Mutating a nanobody against a Moraxella Imm8 family immunity protein

The target is an Imm8 family immunity protein from Moraxella, or possibly one domain of it: MKAQLKAIIVEEISEALSELHPKPLGEFALDLRLVIGVDGKIGGDDFYLTICTPAYLSQLADECYDVMGCSYLIVNHFDYNKIKQIIERYICYATGDSWYQLAMQIGTFARWEFDNYFENN

The starting nanobody, numbered sequentially rather than by an antibody scheme: QVQLVESGGGLVQAGDSLRVSCAGSGFDLSDYNMGWFRQAPGKEREFVASINSDGSTDYADSVRGRFTISRDNAESMMYLQMNSLKPEDTAVYYCAAQDAKYIFTEGEDGYDYWGQGTQVTVSS

Here is the predicted structure of the unmutated complex.
């Protein structure tokens, strides 16, 4: 059973990147919703990933003292095709006999929408 | 609100060129990715070409190098220039619009607005 990327969606943009982020240059972050499901089947679950620069994380750490590093893809500049290829590569590493097994592995780099769902059952 | 109307379809010979157009109204085209899809008789509708809000394009393998998608946001128009037409290009061609927040989707996912279609027929 293999996982497949079905969509990449910008989660919320209320302002342009240049207007949302203070200078200096190279500070950005984009919140992405990834739709990932079983290869050859329709649909998938939501996974969340922030694409950002090292400067953005440095700024965030200065404001909050610390950043607990989960679900960030760190890049020096935005390149859609390269980012998509990287995400697909990490999804491809997931192996298993069930969707739950695949989703748990994907969840190590992109926050799964159902992360705590089965623990409460 | 968002309305899309295709035009420019017709009957042509194999090897000919044809340009189909899509007029949009009720929206700012710059907030949308635009696409062309086609449906041949007895087949499922398939992706042909797309042009994102930033101008980047994608094409189905079957048309790459022969078809060119473009957009004119100021005139609220999208175009598909079809060169070296083949009988297998015969289909109803639909334009469609997708919110620009979708930076990658499969198939028709996220395309919420559709035109009525224009017939393109390529005779051998």
């Amino acid at each position: 059973m293999k996982a497949q990327l079905k969509a990449i969606i910008v989660e919320e943009i209320s302002e342009a990147l240049s207007e949302l982020h203070p200078k200096p240059l190279g500070e950005f972050a984009l919140d992405l919703r990834l739709v990932i499901g079983v290869d050859g089947k329709i649909g998938g679950d939501d996974f969340y990933l922030t694409i950002c620069t090292p400067a953005y994380l440095s700024q965030l750490a200065d404001e909050c003292y610390d950043v607990m590093g989960c679900s960030y893809l760190i890049v020096n500049h935005f390149d859609y095709n390269k980012i998509k290829q990287i995400i697909e590569r990490y999804i491809c590493y997931a192996t298993g006999d069930s969707w739950y097994q695949l989703a748990m592995q994907i969840g190590t780099f992109a926050r799964w929408e159902f992360d705590n769902y089965f623990e409460n059952n | 609100q968002v309305q899309l109307v295709e035009s420019g379809g017709g009957l042509v010979q194999a090897g000919d060129s044809l340009r189909v157009s899509c007029a949009g109204s009720g929206f700012d085209l710059s907030d949308y990715n635009m696409g062309w899809f086609r449906q041949a008789p007895g087949k499922e509708r398939e992706f042909v070409a797309s042009i994102n809000s930033d101008g980047s394009t994608d094409y189905a393998d079957s048309v790459r190098g022969r078809f060119t998608i473009s957009r004119d946001n100021a005139e609220s128009m999208m175009y598909l220039q079809m060169n070296s037409l083949k009988p297998e290009d015969t289909a109803v061609y639909y334009c469609a619009a997708q919110d620009a927040k979708y930076i990658f989707t499969e198939g028709e996912d996220g395309y919420d607005y559709w035109g009525q279609g224009t017939q393109v027929t390529v005779s051998s």

All structures and binding outcomes here are predictions from modeled complexes, not measurements.

Problem: Is the CDR3 mutant E106I with G107L predicted to be better, worse or tied with the starting design?

Solution: Better, and it becomes the incumbent, the design on which further mutants are built. Ile106 gives up glutamate's hydrogen bond to target Gln4 but keeps the backbone hydrogen bond and packing with target Lys6. Leu107 also meets Lys6, where glycine had no stable contact, plausibly covering the lysine's hydrocarbon stem. In CDR2, Ser56 gains contacts with target Tyr80 and Asn81, and Asp58 hydrogen-bonds to Tyr80, while binder Ile103 stops packing against that ring. Neither mutation can take sole credit.

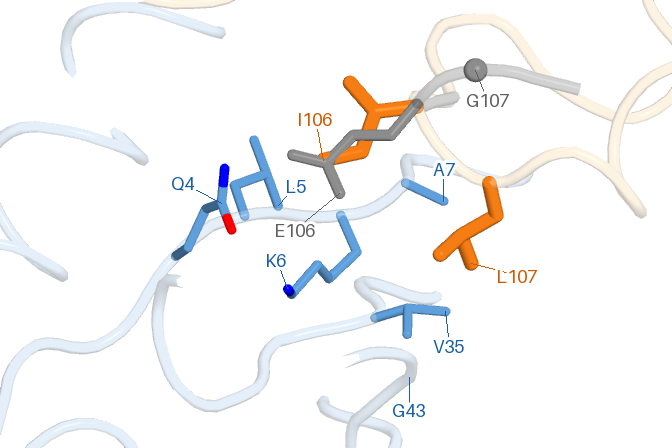
E106I and G107L near target Gln4, Lys6 and Val35, with old side chains gray, new ones orange and target residues blue. In every panel, a dashed line is a polar contact in that particular model; the text counts only contacts that most of the models share.

Problem: How is predicted binding affected by N52L in CDR2 with K101Y in CDR3?

Solution: Very negatively. In the incumbent, Asn52 rests against target Tyr80, while Lys101 lies on target Ile9 and bonds to the Val10 backbone. Tyrosine would remove a positive charge near target Arg33, yet the mutant cannot be placed reliably, so contacts cannot apportion the blame.

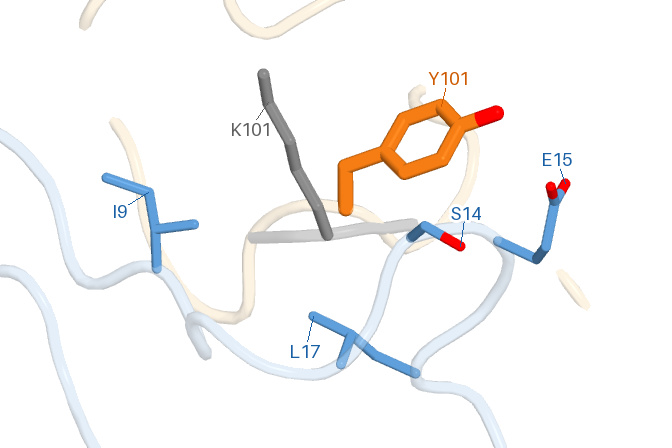
K101Y with target Ile9, Ser14, Glu15 and Leu17.

Problem: Should I expect K101F with I106E to leave binding intact, or change it?

Solution: Expect a large change for the worse. Phenylalanine replaces the lysine beside target Ile9, and the original glutamate returns beside target Lys6. No dependable complex emerges, and either the rigid ring or the reversion could be responsible.

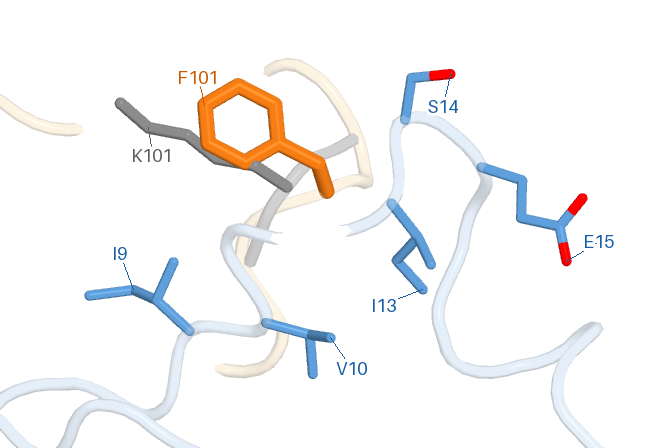
K101F with target Ile9, Val10 and Ile13.

Problem: Which tag fits the prediction for N52L alone: better, worse or tie?

Solution: Worse, by far. Leucine keeps asparagine's contact with target Tyr80 and adds target Leu17, and packing grows elsewhere too. However, binder Ser56 loses its hydrogen bond to target Asn81, and binder Tyr102 leaves target Ala7. The greasier side chain may shift the loops at a cost that extra packing cannot repay.

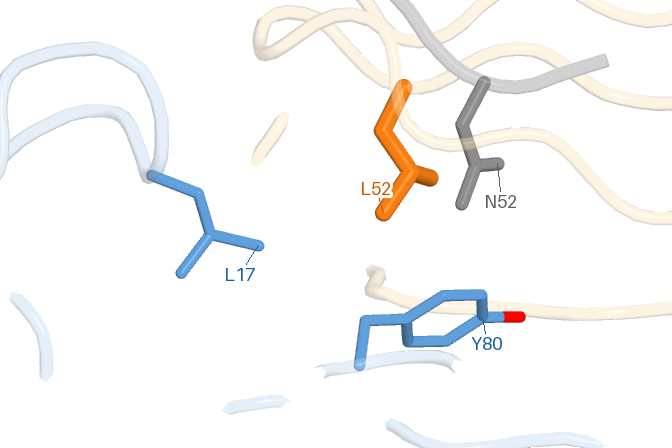
N52L with target Leu17 and Tyr80.

Problem: What do D58K in CDR2 and T105N in CDR3 do to modeled binding?

Solution: They weaken it greatly, leaving no trustworthy placement. The incumbent's Asp58 hydrogen-bonds to target Tyr80 and forms a salt bridge with target Lys84, which lysine would probably repel. But the mutant also replaces Thr105, which sits against target Ala7, so the charge reversal may not be the whole explanation.

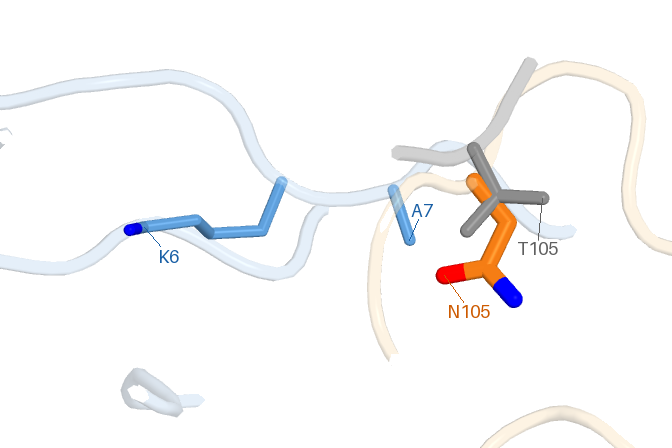
T105N with target Lys6 and Ala7.

Problem: Are F104L and L107Y, both in CDR3, expected to preserve binding or alter it?

Solution: The prediction is much worse. The incumbent's Phe104 spreads across target Leu5, Lys6, Ala7, Ile8 and Lys84, a surface leucine may be too small to cover. Tyrosine may also fit poorly where Leu107 meets target Lys6. The mutant's position is too uncertain to check either idea.

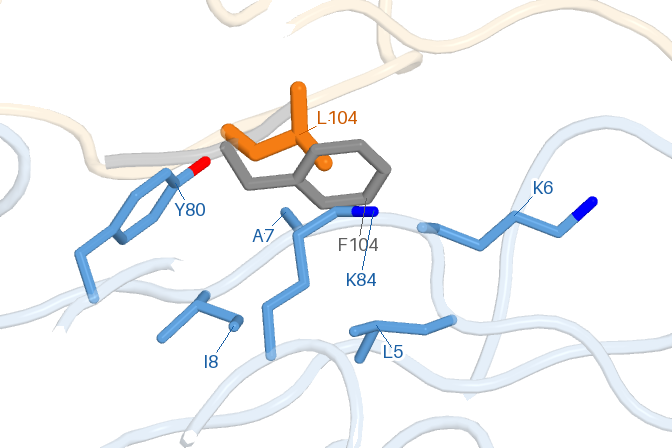
F104L with target Leu5, Ile8, Tyr80 and Lys84.

Problem: Better, worse or tie: what is predicted for L107V?

Solution: Far worse, with no convincing bound arrangement. Valine is hydrophobic too, but it is shorter and branches next to the backbone. This suggests that leucine's reach or shape matters against target Lys6.

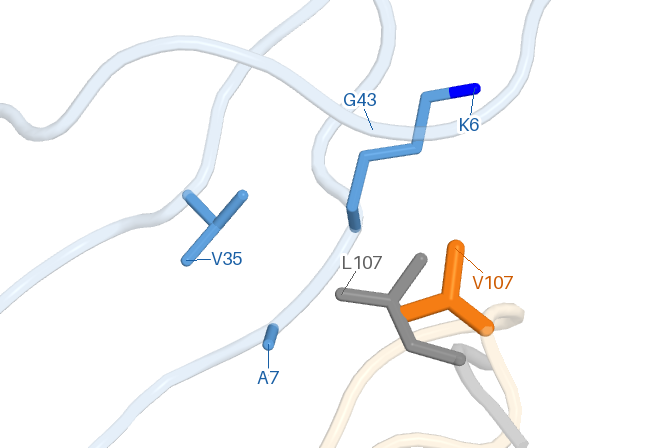
L107V laid onto the incumbent's pose, with target Lys6, Ala7, Val35 and Gly43.

Problem: How does predicted binding respond to T105D?

Solution: Negatively. Aspartate touches target Ala7 as threonine does, and the backbone of binder Ile103 gains a hydrogen bond to target Tyr80. However, binder Ser56 loses its bond to target Asn81, and binder Tyr102 its contact with Ala7. A carboxylate probably suits this small nonpolar neighbor less than methyl-bearing threonine does.

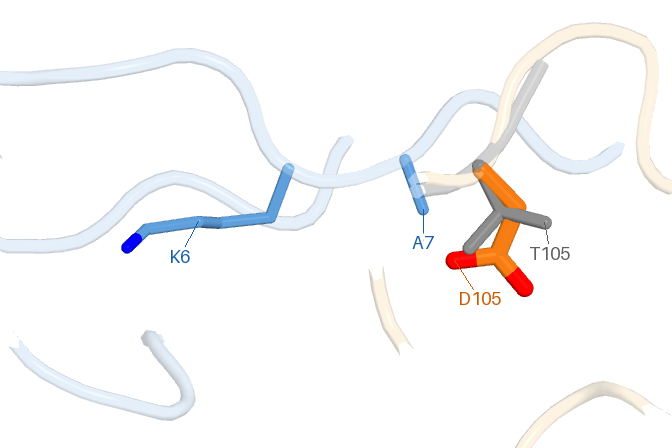
T105D with target Lys6 and Ala7.

Problem: Should I expect binding to hold steady or shift with K101W?

Solution: Expect it to fall sharply. With tryptophan replacing the lysine on target Ile9, the nanobody finds no reliable placement. This single mutation suggests that aromatic bulk fits badly here, consistent with the tyrosine and phenylalanine double mutants.

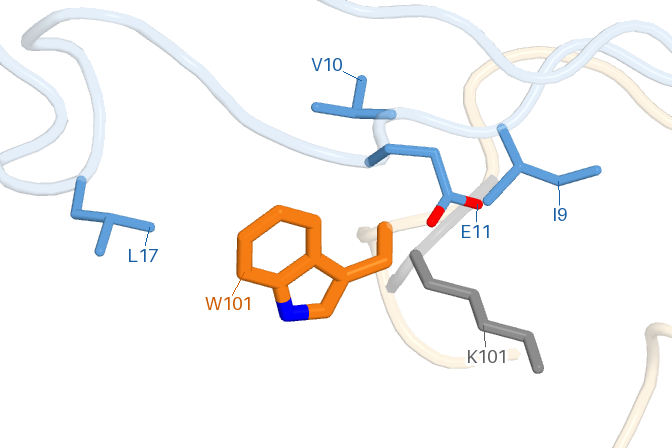
K101W with target Ile9, Val10, Glu11 and Leu17.

Problem: Does the CDR3 mutation I103L earn a prediction of better, worse or tie?

Solution: Better, and it joins E106I and G107L in the new incumbent. Like isoleucine, leucine packs against target Ile8 and pairs with its backbone, but it also reaches target Val10. Moving the branch one carbon outward apparently fits this hydrophobic patch better without adding bulk.

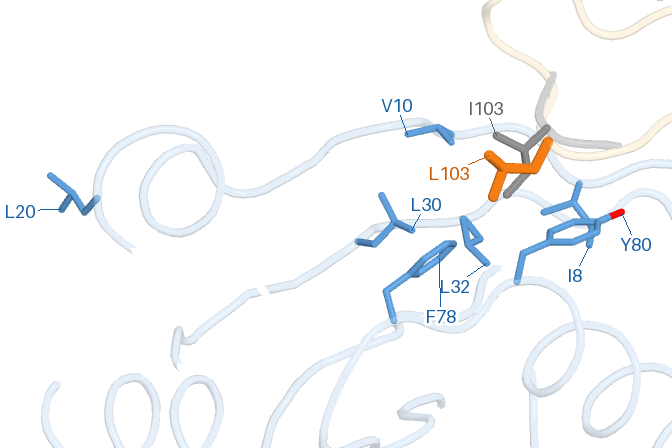
I103L with target Ile8, Val10, Leu30, Leu32 and Tyr80.

Problem: How is computed binding affected by N52L with Y102T?

Solution: Very negatively. The incumbent's Asn52 only grazes target Tyr80, while its CDR3 residue Tyr102 covers target Ala7 and Ile9. The mutant yields no credible complex to inspect. N52L is harmful alone in the earlier incumbent, so this pair says little about Y102T.

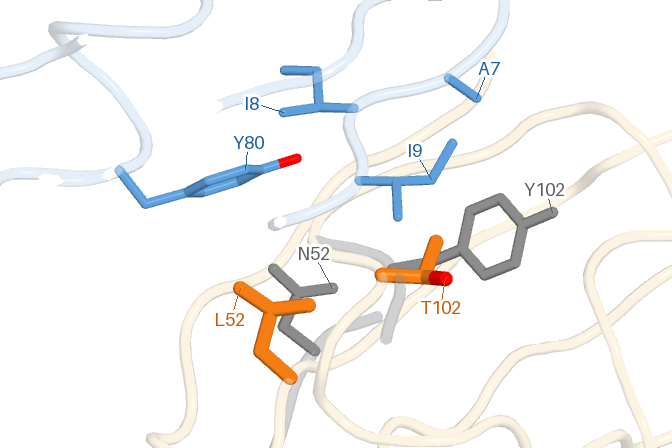
Y102T and N52L with target Ala7, Ile8, Ile9 and Tyr80.

Problem: Would Y102T with G110M be expected to leave binding as it is?

Solution: No, it is predicted to worsen. Thr102 keeps target Ile9 but loses Ala7, while Met110 in CDR3 reaches both, where glycine made no lasting contact. Binder Thr105 gains a hydrogen bond to the target Lys6 backbone, and binder Lys101 moves off target Ile9 and away from Arg33. Methionine may be filling space vacated by the ring.

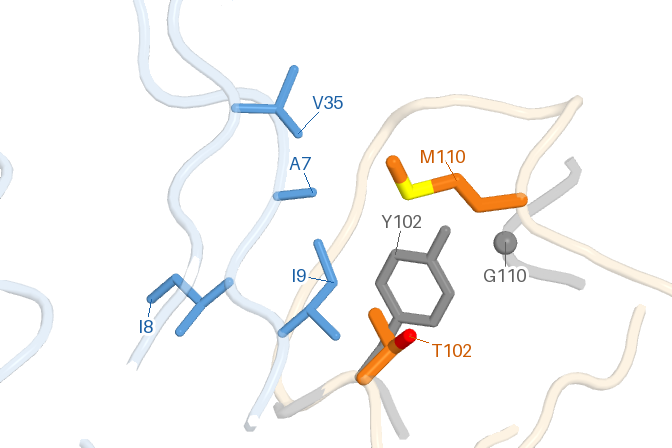
Y102T and G110M with target Ala7, Ile9 and Val35.

Problem: How would you tag predicted binding for K101R: better, worse or tie?

Solution: Roughly a tie, so the incumbent stays. Arginine keeps the backbone hydrogen bond to target Val10 but loses both lysine's packing on target Ile9 and its closeness to the like-charged Arg33. Lost packing and eased repulsion may cancel.

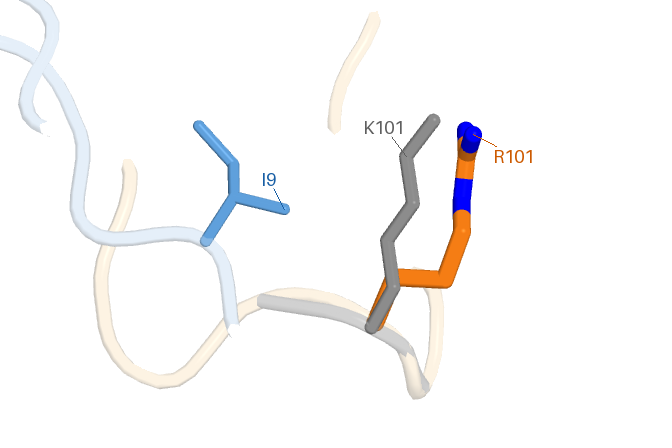
K101R with target Ile9.

Problem: What effect does Y102T alone have on modeled binding?

Solution: A strongly negative one. The smaller threonine again holds target Ile9 without reaching Ala7, and binder Lys101 again withdraws from Ile9 and Arg33. The milder loss when G110M is present suggests that methionine partly replaces tyrosine's cover over this strand.

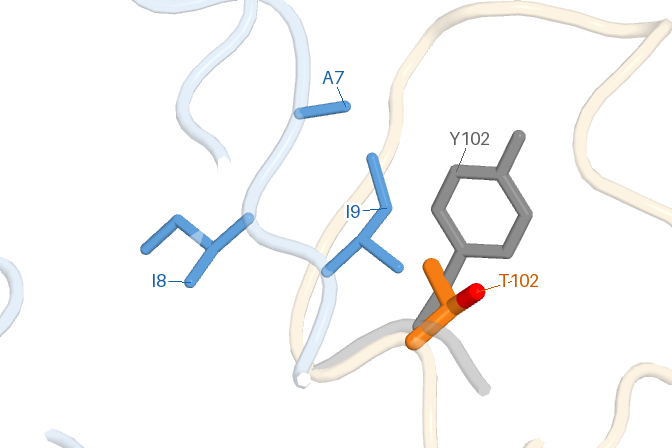
Y102T with target Ala7, Ile8 and Ile9.

Problem: Should I expect K101R with T105S to maintain binding, or change it?

Solution: Expect a change for the worse. Arg101 keeps only the backbone bond to target Val10, as it does alone. Ser105 still meets target Ala7, and the backbone of binder Leu103 gains a hydrogen bond to target Tyr80. These contacts do not readily explain the decline.

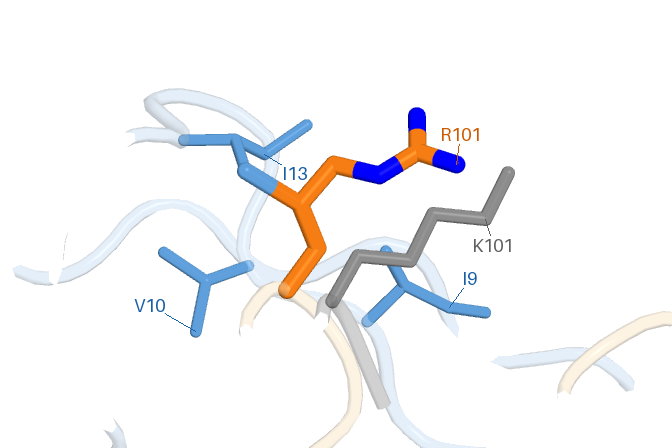
K101R with target Ile9, Val10 and Ile13.

Problem: Is T105S alone predicted to come out better, worse or tied?

Solution: Worse. Threonine sits against target Ala7, whereas serine only brushes Lys6 and Ala7, and binder Tyr102 loses Ala7 too. Binder Leu103 again bonds to target Tyr80 and binder Lys101 leaves target Arg33, without making up the difference. Threonine's methyl group seems to matter, which probably also explains the preceding double mutant.

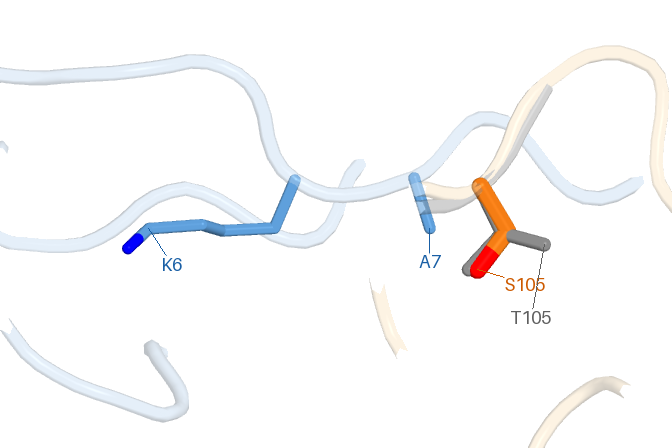
T105S with target Lys6 and Ala7.

The best design carries I103L, E106I and G107L, and is predicted to bind far better than the start, with a confidently modeled interface: QVQLVESGGGLVQAGDSLRVSCAGSGFDLSDYNMGWFRQAPGKEREFVASINSDGSTDYADSVRGRFTISRDNAESMMYLQMNSLKPEDTAVYYCAAQDAKYLFTILEDGYDYWGQGTQVTVSS

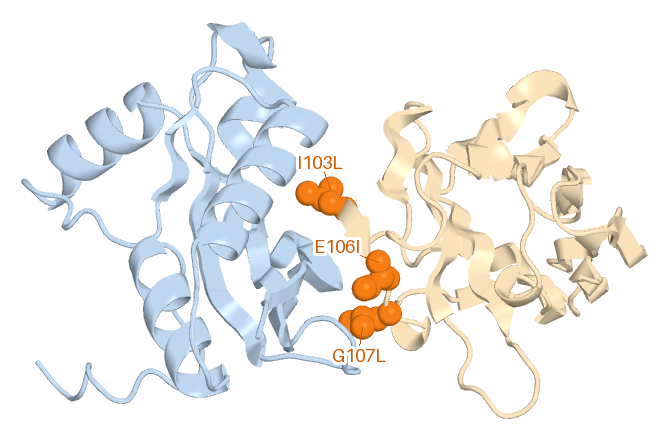
The final complex, with the target pale blue, the binder pale orange and the side chains changed by I103L, E106I and G107L as orange spheres.

The predictions favor a CDR3 that runs along the target's strand, with binder positions 101, 103, 104 and 106 making backbone hydrogen bonds to target Val10, Ile8 and Lys6. On the binder they favor flexible lysine or arginine at 101, tyrosine at 102, leucine at 103 and 107, and threonine at 105. Aromatic Phe104 and hydrophobic Ile106 complete the packing, though neither is tested alone. In CDR2 they favor keeping small polar Asn52, along with Ser56 and acidic Asp58 facing the target helix at Tyr80, Asn81 and Lys84.

They disfavor leucine at binder position 52, bulky rings at 101, threonine at 102, serine or aspartate at 105, valine at 107, and probably a positive charge at 58. Side-chain shape appears to count for more than added hydrophobicity alone.